Designing a minibinder for a Noviherbaspirillum DUF1488 family protein

The target is a DUF1488 family protein from Noviherbaspirillum, possibly a single domain of it: MGKIVLEPGLTEQGVRFSVEVDAVERECLILKSALAHLCKLQGFTMDFMNTYRACEARIHSVARRLAAAGNQDTPLVLSTACFN

The starting minibinder is: SNQKRLATLEVDLTLKDGTKATAHAVIVRSKGKIIFFISLNLKENGDILGIVVFEMDKKGKVSIKYFMEGKYEKYKKVFEKVLKKALEVIKEIQ

Predicted structure:
């Protein structure tokens, strides 16, 4: 079984990244709308990539929980609904 | 924005009030500068307790680029400790 190591990157839809779940790398995408929502929740005024970096630990925690709950999508998409 | 990740580090902590937390630092190179994204997260559920962003210029001068008002002041010693560790990490890479 091969591992995918993805350097996080900004795309037109949001930030692509990967997380390791049970020794398997999962390809993920956090949407621009979700990043904007995080900015609003945390009181940030930063661009999308900087928002991703600042919130990376939280974003990865949410992605891992979704994967553990059975989400099999590729990429695993994190929408606004994934954050309070 | 083209950011190249140089390193990450994670530090588990018990805060003064007994709260279990984790500090995460992501260190990137961007536009000839080094940027330190540091978050303090509740270990229980990952909630953000505070965030600070430091920037180091080409001469090695470190300044605050961004911070969560109130939260940075509350956890200042923690953030400074994590920054010190992060600076040692990038020296080892160089």
């Amino acid at each position: 079984m091969g591992k995918i190591v993805l350097e996080p990157g900004l795309t037109e839809q949001g930030v692509r990244f990967s997380v390791e779940v049970d020794a398997v790398e999962r390809e993920c995408l956090i949407l621009k709308s979700a990043l904007a929502h995080l900015c609003k929740l945390q009181g940030f005024t930063m661009d999308f990539m900087n928002t991703y970096r600042a919130c990376e630990a939280r974003i990865h925690s949410v992605a891992r929980r979704l994967a553990a709950a059975g989400n099999q999508d590729t990429p695993l998409v994190l929408s606004t609904a994934c954050f309070n | 924005s083209n950011q190249k990740r140089l390193a990450t580090l994670e530090v588990d902590l018990t805060l003064k009030d007994g709260t279990k937390a984790t500090a995460h630092a992501v260190i990137v190179r961007s536009k000839g500068k080094i940027i330190f994204f540091i978050s303090l997260n509740l270990k229980e559920n990952g909630d953000i307790l505070g965030i600070v962003v430091f920037e180091m210029d080409k001469k090695g001068k470190v300044s605050i680029k961004y911070f969560m008002e109130g939260k940075y002041e509350k956890y200042k010693k923690v953030f400074e400790k994590v920054l010190k560790k992060a600076l040692e990490v990038i020296k080892e890479i160089q």

All structures and binding changes described here are computed predictions, and none has been checked by measurement.

Round 1. What happens when the binder takes Ile48Ala/Met68Ala, in its fourth strand and a loop?

Prediction: The variant is expected to bind worse than the starting design, which remains the current lead. Ile48 nestles against the target's Gln42, Cys55 and Arg58, and Met68 against its Phe44, whereas the alanines only graze Gln42. Binder Asn45 also loses its backbone hydrogen bond to target Arg58. Lost packing is the likely cost, though neither substitution can be blamed alone.

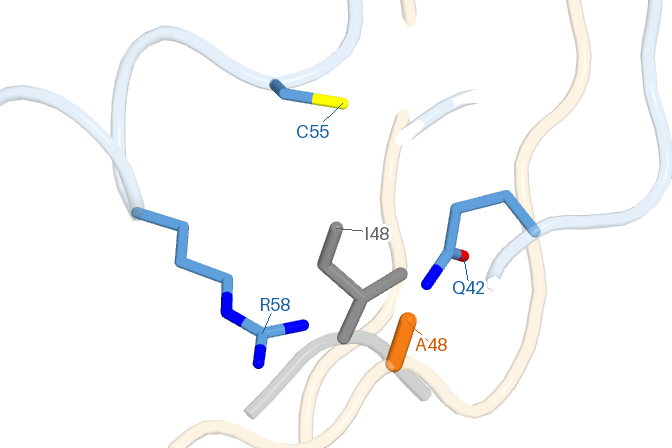
Ile48Ala beside target Gln42, Cys55 and Arg58, with the old side chain gray, the new one orange and target residues blue. These views use one predicted model apiece and draw its polar contacts as dashes; the description keeps to bonds found in a majority of the models.

Round 2. How does Phe37Val, in the binder's third strand, compare?

Prediction: It underperforms badly in silico and is dropped. Phe37 lies against Asn50, Arg53 and Ala54 on a target helix, but with valine no reliable bound arrangement emerges. A short, branched side chain probably cannot cover the surface that the flat ring does.

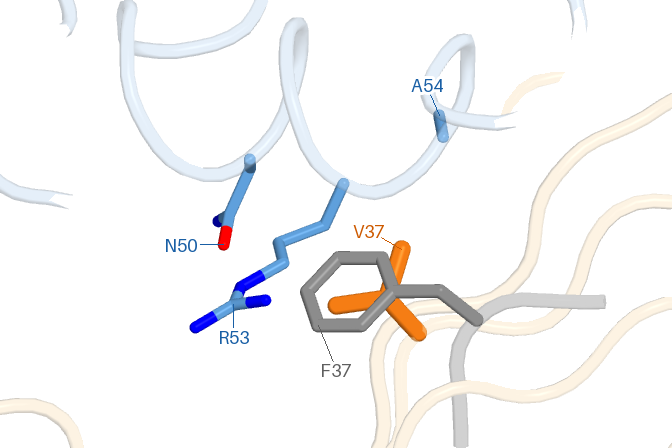
Phe37Val with target Asn50, Arg53 and Ala54.

Round 3. What about leucine in the third and fourth strands, Phe37Leu/Ile51Leu?

Prediction: Binding is computed to be far worse, so the current lead stands. The model cannot place this binder with confidence. Both positions stay hydrophobic, but the ring is gone and the branching changes at binder position 51, where isoleucine meets target Phe44 and Ala54. Shape seems to matter, at one position or both.

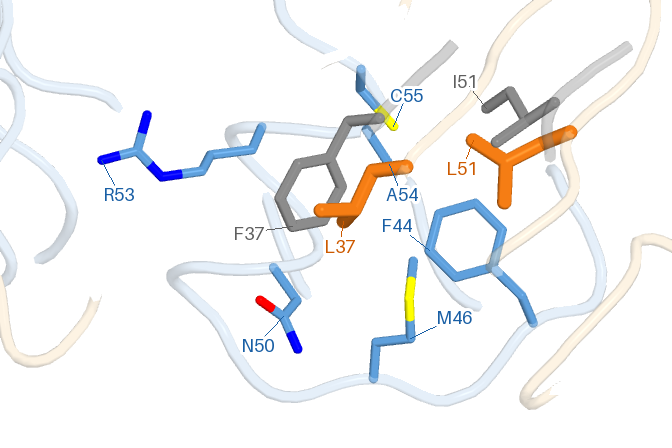
Phe37Leu/Ile51Leu amid target Phe44, Met46, Asn50, Arg53, Ala54 and Cys55.

Round 4. What follows from Ser1Ala/His24Tyr, at the binder's N-terminus and in its second strand?

Prediction: This pair is predicted to bind worse and is set aside. Tyr24 rests on target Ala57 just as histidine does, and the binder's first residue only brushes the target in either form. The contacts do not explain the decline.

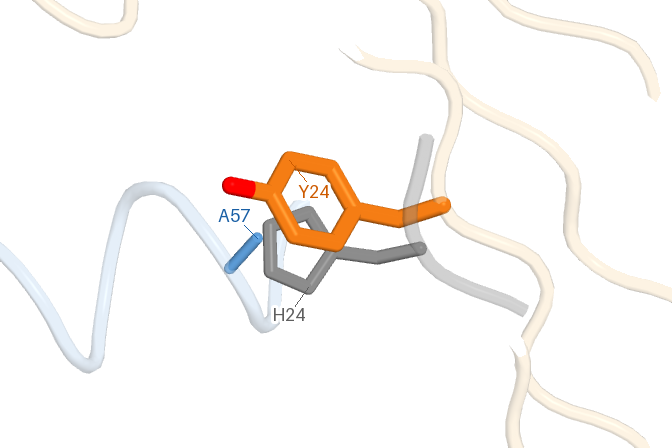
His24Tyr next to target Ala57.

Round 5. Does Lys31Asn, in a binder loop, make a difference?

Prediction: Computed binding is about the same, and Lys31 stays. Neither side chain has a lasting contact with the target, so removing this positive charge plausibly matters little.

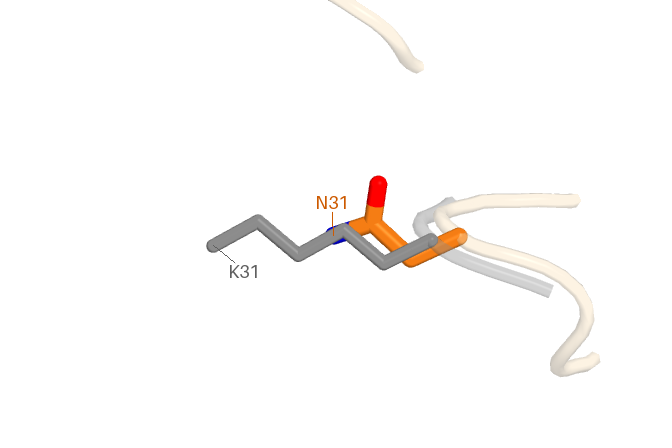
Lys31Asn, with no target residue near enough to draw.

Round 6. How does the binder fare with Met68Pro?

Prediction: It outperforms the starting design in silico and becomes the current lead. Proline sits against target Phe44, as methionine does, so the contacts alone do not explain the gain. Its ring may stiffen the loop while preserving the packing that alanine gives up in round 1.

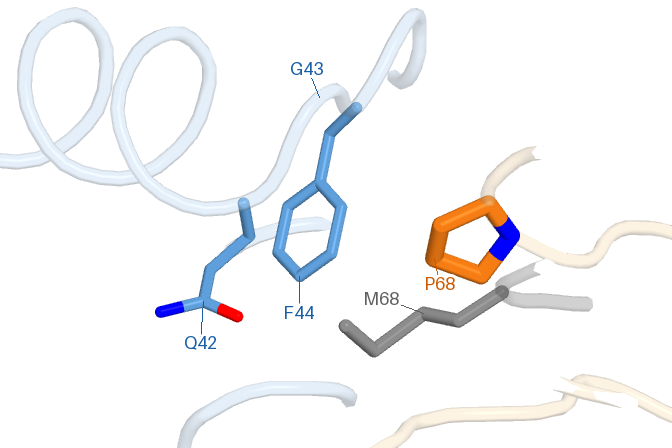
Met68Pro near target Gln42, Gly43 and Phe44.

Round 7. What does Val28Ile/Phe37Tyr, in the second and third strands, do to the current lead?

Prediction: Little changes in predicted binding, and neither substitution is kept. Ile28 leans on target Arg53 as valine does. Tyr37 retains the ring's packing and adds a hydrogen bond to target Asn50, while binder Arg5 forms a salt bridge with target Glu56. However, binder Gln3 loses its bond to Asn50 and binder Ile51 slips off Ala54, so gains and losses may cancel.

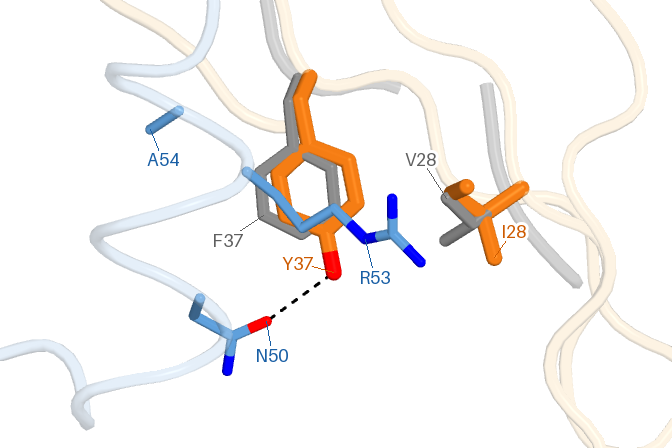
Val28Ile/Phe37Tyr with target Asn50, Arg53 and Ala54.

Round 8. What is the effect of Phe37Glu/Ile48Trp?

Prediction: The variant falls far behind in silico and is discarded. No dependable bound structure is found. Glutamate might in principle pair with target Arg53, but it replaces a broad ring with a charge, and tryptophan may crowd the space that Ile48 fills. Either could be responsible.

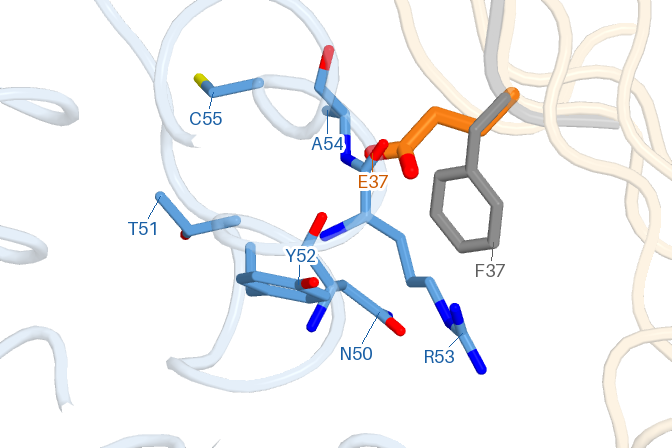
Phe37Glu, laid onto the earlier design's pose, with target Asn50, Thr51, Tyr52, Arg53, Ala54 and Cys55.

Round 9. How does the loop substitution Lys71Met turn out?

Prediction: It is expected to bind about as well as the current lead and is not adopted. Lysine only skims target Gln42, and methionine makes no persistent contact, suggesting that this position contributes little.

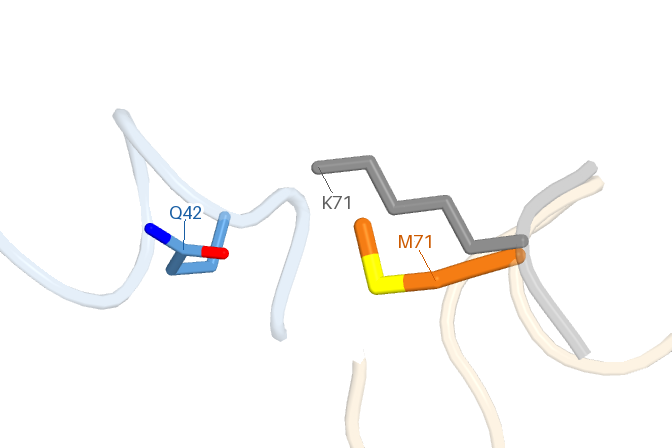
Lys71Met near target Gln42.

Round 10. Where does His24Asp/Ile51Phe leave the design?

Prediction: It is predicted to bind far worse and goes no further. Asp24 scarcely reaches target Ala57, while Phe51 leaves target Phe44 and lies against Met46, Arg53 and Ala54. The binder shifts, gaining a backbone hydrogen bond between its Arg5 and target Glu7. Its Gln3, Val26 and Val28 lose their contacts with target Asn50, Glu56 and Arg53, respectively. The larger ring may force the move, but aspartate could share the blame.

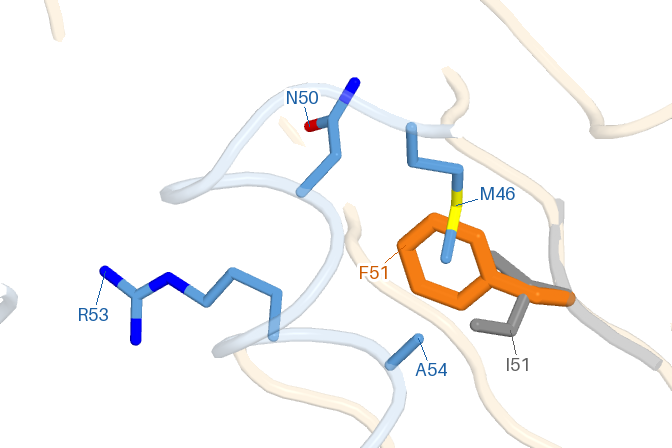
Ile51Phe with target Met46, Asn50, Arg53 and Ala54, the old binder laid onto the new pose.

Round 11. What does Phe37Tyr do on its own?

Prediction: It comes out level in silico, so Phe37 remains. The exchanges of round 7 recur, including the tyrosine's bond to target Asn50, and binder Val28 also loses touch with target Arg53. The ring's packing survives, which probably explains why tyrosine is tolerated where valine is not.

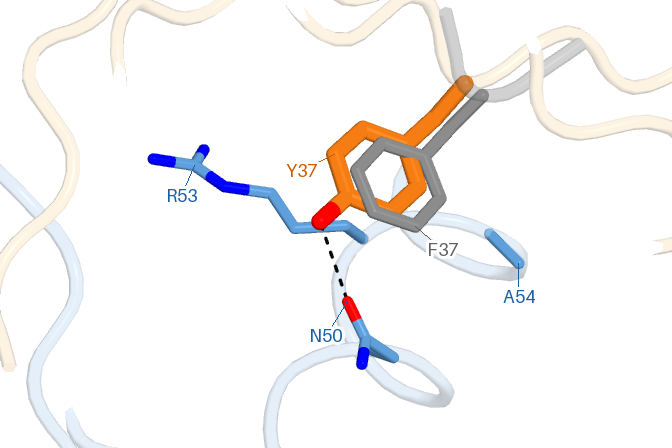
Phe37Tyr against target Asn50, Arg53 and Ala54.

Round 12. Does Ser1Met change anything?

Prediction: Modelled binding is essentially unchanged, and serine is retained. Serine just grazes target Met49, and methionine finds no stable partner despite its longer reach. Binder Ile51 loses contact with target Ala54, apparently at little cost.

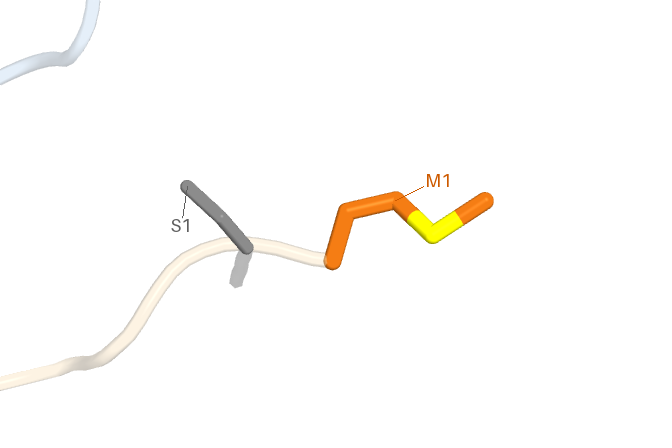
Ser1Met, the old binder laid onto the new pose, with no target residue close enough to draw.

Round 13. What comes of Gly46Ala/Glu92Lys, in the binder's fourth strand and its helix?

Prediction: The pair is predicted to bind better and joins Met68Pro in the current lead. Glycine hardly meets target Arg58, whereas alanine's methyl group settles against it. Binder position 92 has no regular target contact before or after. The new packing is a plausible cause, but the charge reversal could contribute, and neither is tested alone.

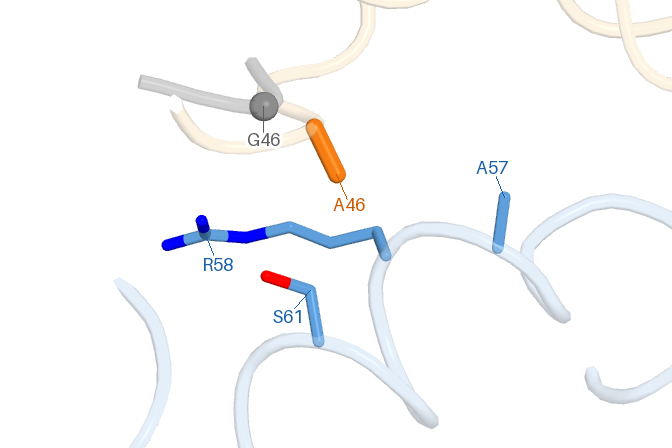
Gly46Ala beside target Ala57, Arg58 and Ser61.

Round 14. How does Asn45Glu, in a binder loop, perform?

Prediction: It roughly ties the current lead in silico and is left out. Glu45 keeps the backbone hydrogen bond to target Arg58, adds one to Ser61 and forms a salt bridge with Arg65. Binder His24 gains a hydrogen bond to target Glu56, but binder Tyr66 loses one to the backbone of target Gly43. New polar contacts must repay the cost of shedding water, which may limit their value here.

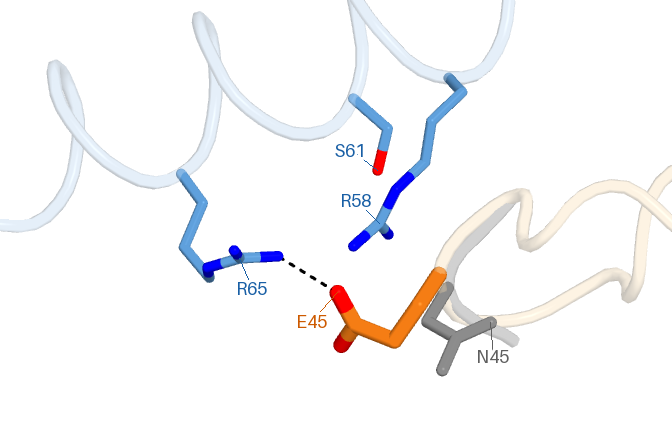
Asn45Glu with target Arg58, Ser61 and Arg65.

Round 15. What happens with Phe37Gln?

Prediction: Expected binding is far worse, and the substitution is rejected. Glutamine hydrogen-bonds to target Asn50 and the backbone of Ala54, but of the ring's packing it keeps only that on Arg53. Binder Gln3 and Val26 also settle on Arg53, with Val26 leaving target Glu56 and binder Arg5 pairing with it. These additions apparently cannot replace an aromatic face.

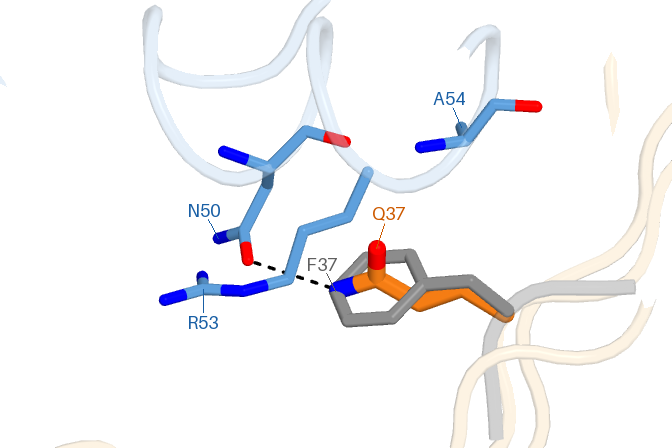
Phe37Gln facing target Asn50, Arg53 and Ala54.

Round 16. What does Gln3Glu, in the binder's N-terminal loop, bring?

Prediction: It outperforms the current lead in silico and is carried forward. Glutamine's hydrogen bonds to target Asn50 and Arg53 give way to a salt bridge with Arg53. Binder Arg5, previously close to that like charge, now pairs with target Glu56. Binder His24 also bonds to Glu56, and binder Val26 rests on Arg53. Better charge matching around Arg53 probably drives the gain, since the Arg5 bridge also appears in variants that do not improve.

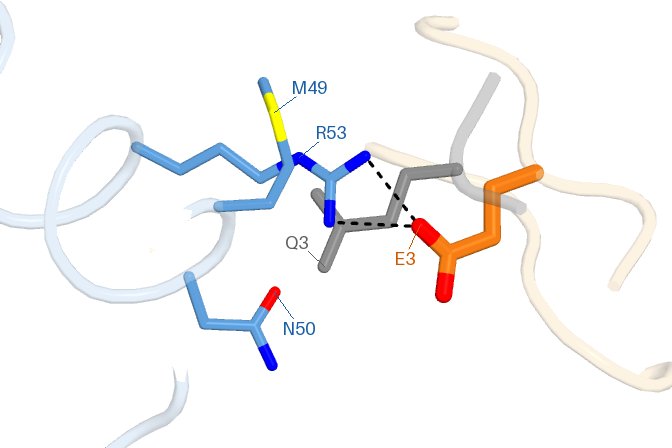
Gln3Glu near target Met49, Asn50 and Arg53.

The best design overall carries Gln3Glu/Gly46Ala/Met68Pro/Glu92Lys. It is predicted to bind far better than the start, with a confidently modelled interface.

Its sequence is: SNEKRLATLEVDLTLKDGTKATAHAVIVRSKGKIIFFISLNLKENADILGIVVFEMDKKGKVSIKYFPEGKYEKYKKVFEKVLKKALEVIKKIQ

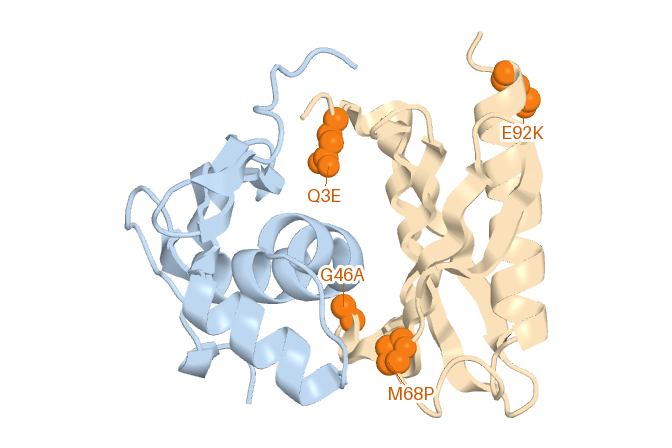
The final complex, with the target pale blue, the binder pale orange and side chains that differ from the start as orange spheres.

What does this target want? The predictions favor an aromatic ring, phenylalanine or tyrosine, at binder position 37, lying across target Asn50, Arg53 and Ala54. They support keeping the binder's Ile48 against target Gln42, Cys55 and Arg58, its Ile51 against Phe44 and Ala54, and its His24 against Ala57, although these are only ever changed in pairs. Target Phe44 is well served by the binder's Pro68 and Tyr66.

Around that core, the predictions favor complementary charges: binder Glu3 with target Arg53, Arg5 with Glu56, and Asp47 with Arg58. Binder Val26 and Val28 add packing on Arg53, and binder Ala46, favored together with Lys92, adds it on Arg58. The changes to avoid are removing the ring at position 37 and, more tentatively, shrinking or enlarging the isoleucines at 48 and 51. The substitutions tried alone at binder positions 1, 31, 45 and 71 offer no predicted benefit.